Engineer: What is the target, and where does the antibody sit on it?

Analyst: It is a Roadblock/LAMTOR2 domain-containing protein from Caldisericota, possibly just one domain of it. The site spans a helix, a short stretch of strand and neighbouring loops rich in acidic residues.

Engineer: The target sequence is: MDTILNELSKVEGVRGVAIVSTDGLIVEANLPQDLDPDAVAGMCATSFRNSVTTAKVLGSGKVKHVLIETEMDFIIFSSIGNGFLAVVSSRKVNLGFLRIKIDKAVKEIKEKMLEE

The starting antibody Fv is: VH: EVKLVESGGGLVQPGGSLKLSCATSGFTFRKYNIYWVRQNSEKRLEWVAFIMGISGSTFYADIVKGRFTISRDNAKNTLYLQMSRLKSEDTAMYYCTRKLRSIVPGGYYAFFLYDWGQGTLVTVSA VL: DIQMTQTTSSLSASLGDRVTISCRASQDIINFLNWYQQKPDGTVKLLIFYASNLASGVPSRFSGSGSGTDYSLTISNLEQEDIATYFCQQGLRTPKTFGGGTKLEIL

Predicted complex (target, then binder):
């Protein structure tokens, strides 16, 4: 739902948010205008799938979050069941606060998916 | 068999309006992102607008933003492009096209415009 | 915006020839590059996606190569049906942009 993504986008440091299916399809997105939503979703889905496979090989259970720390940004994938929430934020963000906001958003997204 | 059939093109004066339609069949319409791409008299192709299948989100090229509106009717499996305040630069053949994706070697998702209609001609002249 | 340049706008060749059509992006597009064929009647068909992957139903005499900013479409053993205009297109950034096209004529 766009309201959920809009609230998450308002968190200081957040540059982009998207809900992506495991097949790499955008469900909903709030991304910078110069990014192609399909290109972003496809590459993020590839990364998330590889992380799921890594967890399976290691016997670590289901993936809850994936963190990619780059020079400029944190890129976070958070499982929502049959897809994931992607968040891109500045490295200067309070990561603990951001995780709380992400966990709230994931819960709300899952509830809305059950409502259909 | 996938089909995309554009209609609604014609001759219109500058400042005028037209509504293009793209009737579709052979696939689950609401699942797919559908694009309008146009080809001008110099044969240059340019993207105009697209609408996402699942979310219904709309995206526009800067040169048409505020003048064109893309929409879809999932009950009729039909895509629309409402064009307003038309300019001579909008003269083109307008194609409706469906984006698909594929997994390539290495596990990457690739996206492309796979299914294309025959086009409908819009001519904007005084 | 990412500009896509096809410096050759028109190309003539003979049946059976091997031709190469070039496409250059104004910045690295990391293989987000598609090739389309437009027949004289206006019909458009995907040939190559993600720089080098052959679309379903496309003859193997078509191939794509390149990386970064420089990409190529090669057609081996030219046939009469290959008379068309060929367009490259980048899919990395919005707005998605096309090259100006290369029209192929067979002598």
């Amino acid at each position: 739902m766009d309201t959920i993504l809009n609230e998450l986008s308002k968190v200081e440091g957040v540059r982009g948010v998207a809900i992506v299916s495991t097949d790499g399809l955008i469900v909903e997105a709030n991304l910078p205008q110069d990014l192609d939503p399909d290109a972003v979703a496809g590459m993020c889905a590839t990364s998330f799938r590889n992380s799921v496979t890594t967890a399976k090989v290691l016997g670590s259970g289901k993936v809850k979050h994936v963190l990619i720390e780059t020079e400029m940004d944190f890129i976070i994938f958070s499982s929502i069941g049959n897809g994931f929430l992607a968040v891109v934020s500045s490295r200067k963000v309070n990561l603990g606060f951001l995780r709380i906001k992400i966990d709230k958003a994931v819960k709300e997204i899952k509830e809305k998916m059950l409502e259909e | 068999e996938v089909k995309l059939v554009e209609s609604g093109g014609g001759l219109v004066q500058p400042g005028g309006s037209l509504k293009l339609s793209c009737a579709t069949s052979g696939f689950t319409f609401r699942k797919y992102n559908i694009y309008w791409v146009r080809q001008n008299s110099e044969k240059r192709l340019e993207w105009v607008a697209f609408i996402m299948g699942i979310s219904g989100s709309t995206f526009y090229a800067d040169i048409v933003k505020g003048r064109f509106t893309i929409s879809r009717d999932n009950a009729k499996n039909t895509l629309y492009l409402q064009m307003s305040r038309l300019k001579s630069e909008d003269t083109a053949m307008y194609y409706c096209t469906r984006k698909l994706r594929s997994i390539v070697p290495g596990g990457y998702y690739a996206f492309f415009l796979y299914d294309w209609g025959q086009g409908t001609l819009v001519t904007v002249s005084a | 915006d990412i500009q896509m340049t096809q410096t050759t706008s028109s190309l003539s060749a003979s049946l059976g020839d091997r031709v190469t059509i070039s496409c250059r992006a104004s910045q690295d597009i990391i293989n987000f590059l598609n090739w389309y064929q437009q027949k004289p009647d206006g019909t458009v068909k995907l040939l190559i996606f993600y720089a080098s992957n052959l679309a379903s139903g496309v003859p193997s005499r078509f191939s794509g190569s390149g990386s970064g900013t420089d990409y190529s479409l090669t057609i081996s053993n030219l046939e009469q049906e290959d008379i068309a205009t060929y367009f490259c297109q980048q899919g990395l950034r919005t707005p998605k942009t096309f090259g100006g096209g290369t029209k192929l004529e067979i002598l």

How should I read the results?

Analyst: Every structure and outcome here is a computed prediction, untested by experiment. H: and L: mark the antibody's heavy and light chains, each numbered sequentially, and residues without a prefix belong to the target.

Engineer: What does H:Tyr109His, in CDR-H3, do?

Analyst: Predicted binding is about the same. Tyrosine lies against Asp23, Gly24, Gly42, Ala45 and Arg49, hydrogen bonding to Arg49 and the Thr22 backbone. Histidine keeps only Gly42. Elsewhere, H:Arg101 loses its salt bridge to Asp23, while L:Thr94 gains a hydrogen bond to the Leu35 backbone. The tyrosine's bonds seem dispensable here, but the starting design remains the incumbent.

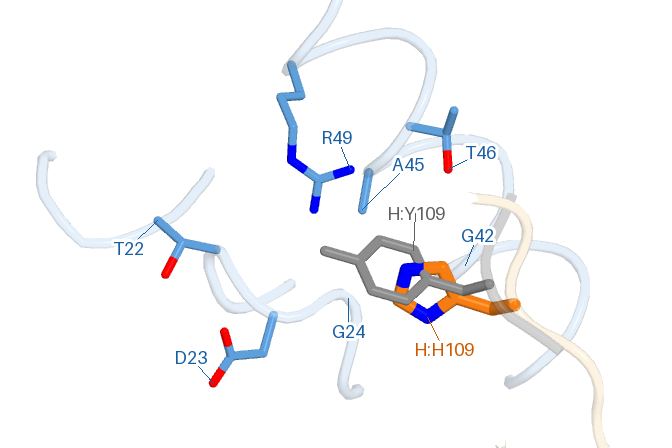
H:Tyr109His near Asp23, Gly42 and Arg49, with the old side chain gray, the new one orange and target residues blue. Throughout, dashed lines are the polar contacts of just the one model drawn; some don't hold up in repeat predictions, and the text doesn't count them.

Engineer: And H:Gly107Pro, in the same loop?

Analyst: It ranks about level, so the incumbent stays. The glycine backbone hydrogen bonds to Thr46 and Arg49, whereas proline, which lacks an amide hydrogen, makes no lasting contact. The pose shifts: H:Phe59, H:Arg101 and H:Tyr108 lose contacts, while H:Lys99 reaches Leu25 and L:Lys96 pairs with Asp38, perhaps compensating.

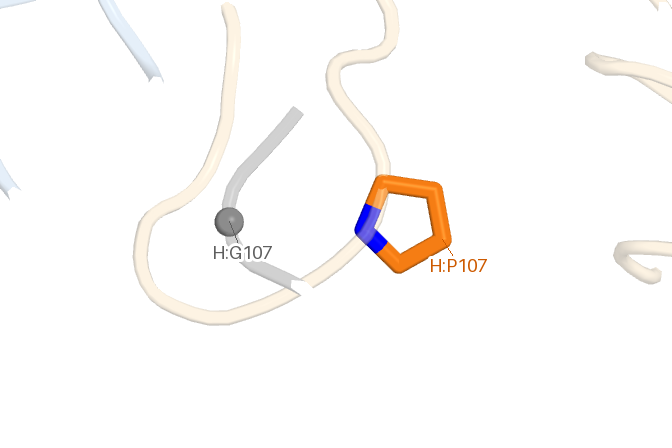
H:Gly107Pro, with the old binder laid onto the new pose.

Engineer: What about H:Gly107Ser?

Analyst: Predicted affinity holds steady, and glycine stays. Serine preserves the bonds to Thr46 and Arg49, which come from the backbone and evidently leave room for a small side chain.

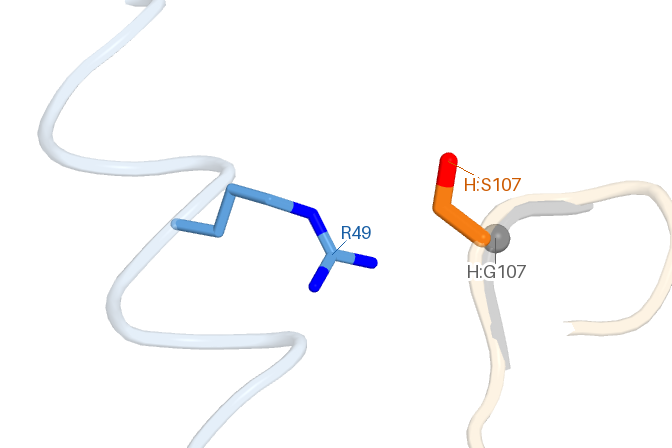
H:Gly107Ser beside Arg49.

Engineer: How does H:Arg101Ser fare?

Analyst: This variant is far less likely to bind, by the model, and is dropped. The CDR-H3 arginine rests against Asp23, forms a salt bridge with it and hydrogen bonds to its backbone. With serine, the antibody has no reliably predicted placement. A short, neutral side chain probably cannot reach this acidic loop.

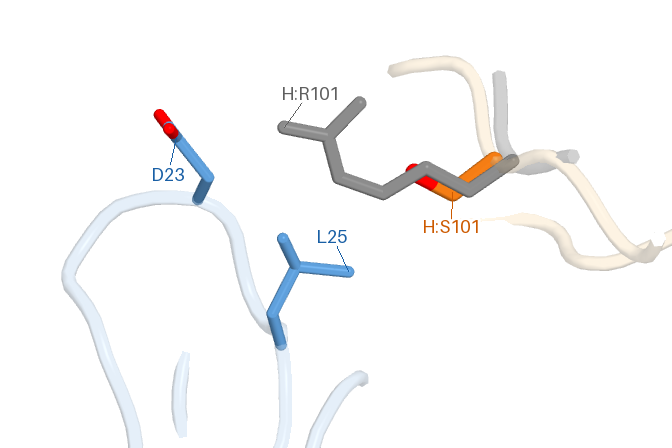
H:Arg101Ser with Asp23 and Leu25.

Engineer: What happens with L:Phe32Arg, in CDR-L1?

Analyst: Predicted binding is weaker, so phenylalanine stays. Its ring covers Ala39 and Met43 on the helix, and with arginine the model cannot settle on an arrangement. That nonpolar patch likely suits a charged group poorly, despite the acidic residues nearby.

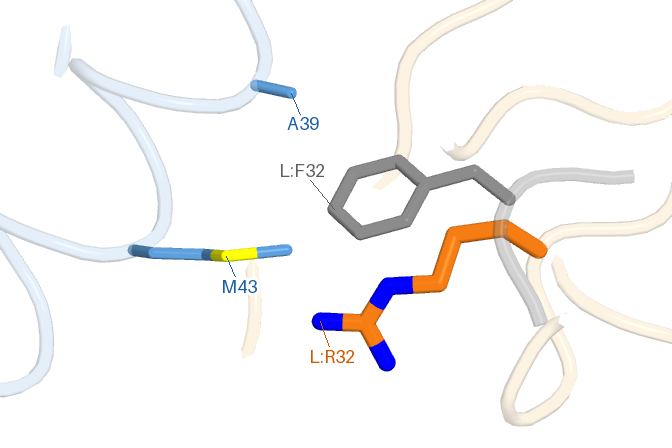
L:Phe32Arg with Ala39 and Met43.

Engineer: And L:Gly91Asp, in CDR-L3?

Analyst: It ranks higher and becomes the incumbent. Glycine only grazes Asp36 and Ala39, while aspartate puts a negative charge near Asp36, which would normally be unfavourable. L:Lys96 now presses against Asp36, but H:Arg101 loses its Asp23 salt bridge, and H:Tyr109 loses its Thr22 bond and its packing against Arg49. The aspartate might help position L:Lys96, though the contacts do not really explain the gain.

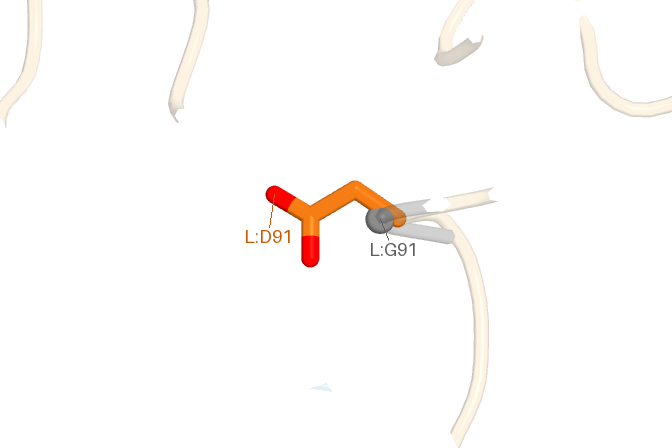
The L:Gly91Asp swap in close-up.

Engineer: With that aspartate in place, what does L:Ile30Val do?

Analyst: Predicted affinity hardly moves, and the swap is not kept. Neither residue holds a contact with the target from this CDR-L1 position, so losing one carbon seems to matter little.

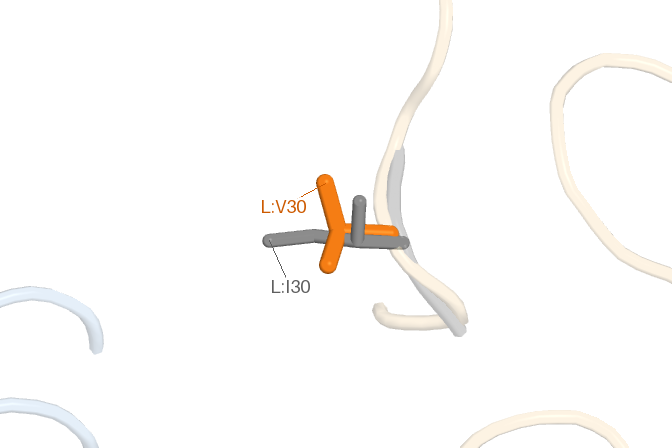
The L:Ile30Val swap in close-up.

Engineer: And H:Ile103Val?

Analyst: The variant ranks alongside the incumbent, which stays. Although this position is in CDR-H3, neither isoleucine nor valine engages the target consistently.

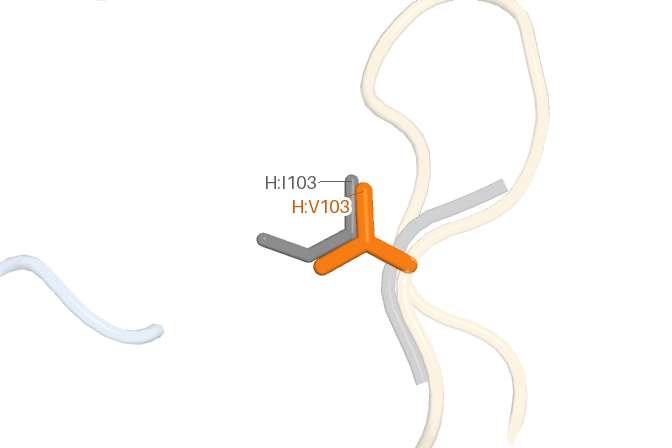
The H:Ile103Val swap in close-up.

Engineer: What about H:Tyr109Gly?

Analyst: Predicted affinity falls, and tyrosine is retained. In the incumbent it sits against Asp23, Gly24 and Gly42 and hydrogen bonds to Arg49 and the Asp23 backbone. Glycine merely brushes Gly42 and Thr46. The L:Arg93 salt bridge to Asp34 and the packing of L:Lys96 on Asp36 also go, and H:Arg101 ends up near the like-charged Arg49. Since histidine is tolerated in the starting design, a ring filling the space over Gly42 may be what counts.

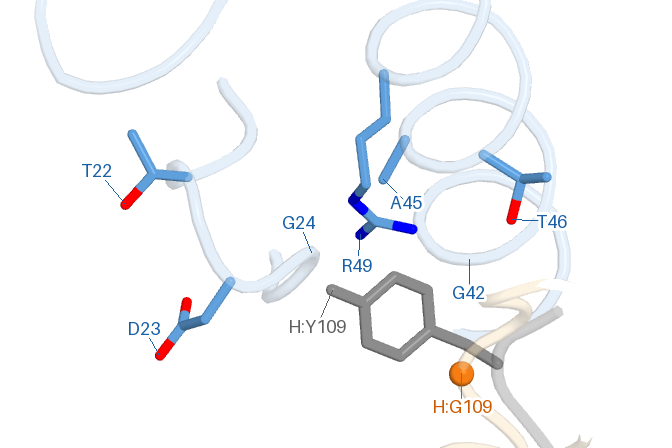
H:Tyr109Gly with Asp23, Gly24, Gly42, Thr46 and Arg49.

Engineer: How does H:Lys99Leu come out?

Analyst: It ranks far lower and is discarded. This CDR-H3 lysine forms salt bridges with Asp36 and Asp38. Leucine still touches Asp38 but offers no charge, and L:Lys96 stops packing against Asp36. Nonpolar bulk apparently cannot replace a positive partner for these carboxylates.

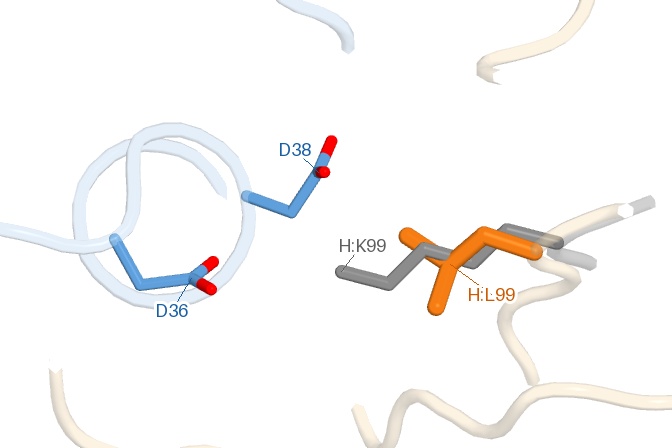
H:Lys99Leu with Asp36 and Asp38.

Engineer: And L:Thr94Asn, in CDR-L3?

Analyst: Predicted binding is stronger, making this the new incumbent. Threonine has a backbone-to-backbone hydrogen bond with Asp34. Asparagine keeps it, nestles against Asp34 and adds hydrogen bonds to the backbones of Gln33 and Leu35. Its amide suits a loop with exposed main chain, which plausibly outweighs the packing lost by H:Phe50 on Pro37, H:Ile54 on Val27 and H:Arg101 on Asp23.

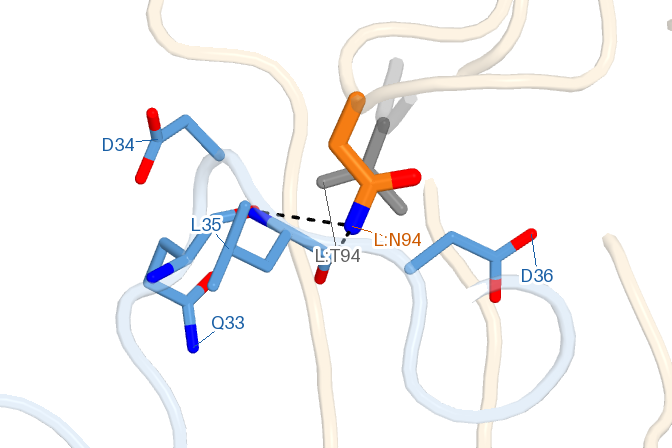
L:Thr94Asn with Gln33, Asp34, Leu35 and Asp36.

Engineer: Carrying both light-chain swaps, what does H:Ser102Gln do?

Analyst: By the model, it is about as likely to bind, so serine stays. The longer glutamine finds no stable partner on the target from this CDR-H3 position, and neither does serine.

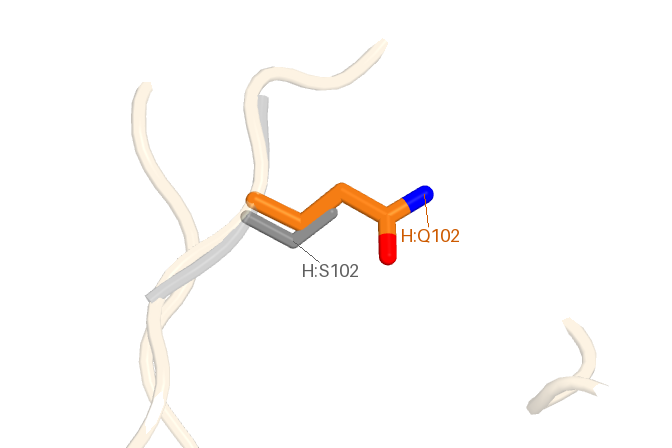
The H:Ser102Gln swap in close-up.

Engineer: What does H:Tyr109Gly do in this background?

Analyst: Predicted binding is much weaker, and the incumbent stands. Tyrosine here lies against Asp23 and Gly42, still bonded to Arg49 and the Asp23 backbone. Glycine just skims Thr46. The added light-chain bonds do not appear to make up for the missing ring.

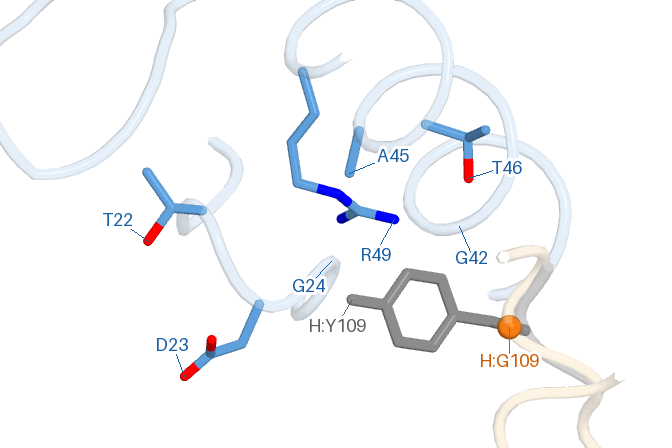
H:Tyr109Gly in the L:Asn94 background, with Asp23, Gly42, Thr46 and Arg49.

Engineer: And H:Ile103Val on this incumbent?

Analyst: The ranking is again essentially unchanged, and isoleucine remains. Neither side chain has a persistent target contact, so the trim has little to disturb.

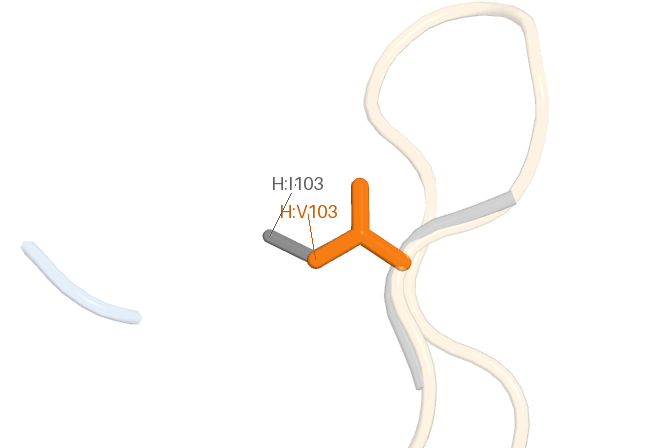
H:Ile103Val in the L:Asn94 background.

Engineer: What about L:Arg93Tyr, in CDR-L3?

Analyst: The model finds it less likely to bind, so arginine stays. Tyrosine trades the Asp34 salt bridge for packing against Leu35. H:Phe50, H:Arg101 and H:Phe111 gain contacts, but H:Tyr108 comes away from Met43 and Thr46. The lost charge pair, the loosened hold on the helix, or both could be responsible.

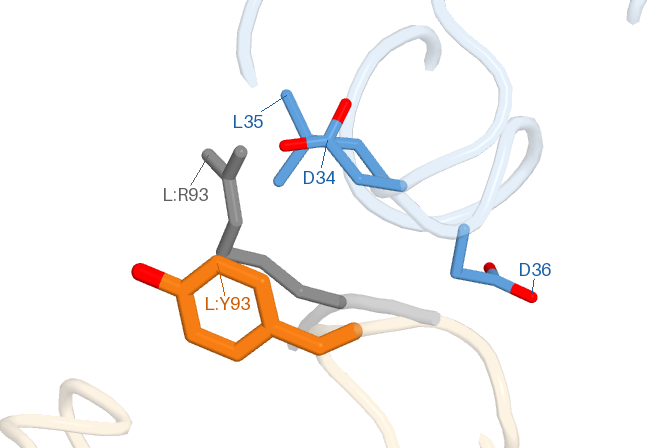
L:Arg93Tyr with Asp34, Leu35 and Asp36.

Engineer: How does H:Ile54Phe, in CDR-H2, compare?

Analyst: Predicted affinity is much the same, and the swap is not adopted. Isoleucine is now only in glancing contact with Ile26 and Val27, and the larger ring finds no firm hold. H:Arg101 regains its Asp23 salt bridge without evident benefit.

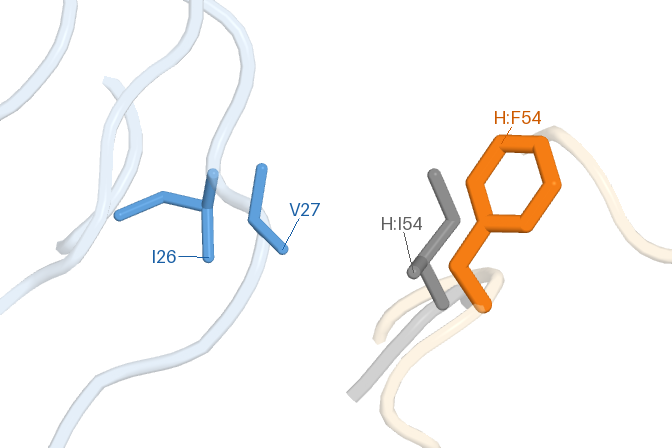
H:Ile54Phe with Ile26 and Val27.

Engineer: And H:Phe111Ile, in CDR-H3?

Analyst: Predicted affinity falls sharply, so phenylalanine is kept. Its ring rests on Asp38. Isoleucine touches both Asp38 and Ala39, and H:Tyr109 gains contact with Ala45, so the contacts do not account for the drop. The flat ring may support the loop's shape in a way a branched side chain cannot.

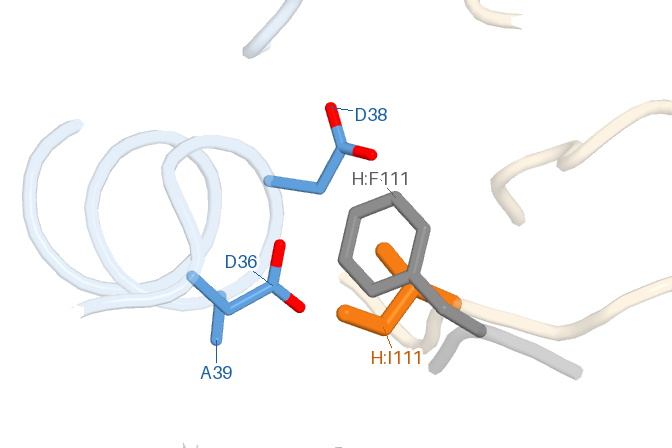
H:Phe111Ile with Asp36, Asp38 and Ala39.

Engineer: Which design is best overall?

Analyst: The one with L:Gly91Asp + L:Thr94Asn. It ranks far higher than the start, although its predicted interface is only moderately confident. Its sequence is: VH: EVKLVESGGGLVQPGGSLKLSCATSGFTFRKYNIYWVRQNSEKRLEWVAFIMGISGSTFYADIVKGRFTISRDNAKNTLYLQMSRLKSEDTAMYYCTRKLRSIVPGGYYAFFLYDWGQGTLVTVSA VL: DIQMTQTTSSLSASLGDRVTISCRASQDIINFLNWYQQKPDGTVKLLIFYASNLASGVPSRFSGSGSGTDYSLTISNLEQEDIATYFCQQDLRNPKTFGGGTKLEIL

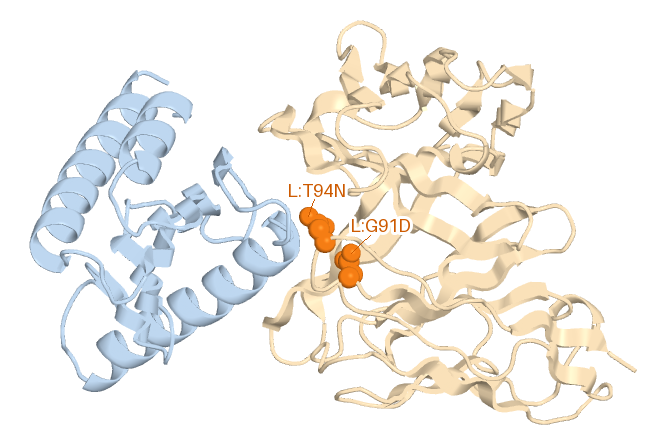
The final complex, with the target pale blue, the binder pale orange and the side chains that differ from the start as orange spheres.

Engineer: So what does this target want from a binder?

Analyst: The predictions favor positive side chains facing its acidic residues: H:Lys99 at Asp36 and Asp38, and L:Arg93 at Asp34. L:Lys96 also pairs with Asp36, though no variant tests it. They favor H:Arg101 too, perhaps for its reach to the Asp23 backbone, since its salt bridge comes and goes. An amide at L:Asn94 suits the backbone from Gln33 to Leu35, and L:Asp91 is preferred to glycine for unclear reasons.

Along the helix, the predictions favor rings: L:Phe32 over Ala39 and Met43, H:Phe111 against Asp38, and H:Tyr109 over Gly42, where histidine also serves in the starting design. The swaps tried at L:Ile30, H:Ile54, H:Ser102, H:Ile103 and H:Gly107 make little difference. What the model disfavors is neutralising the positive residues, putting charge on the nonpolar patch, or replacing those rings with side chains that lack one.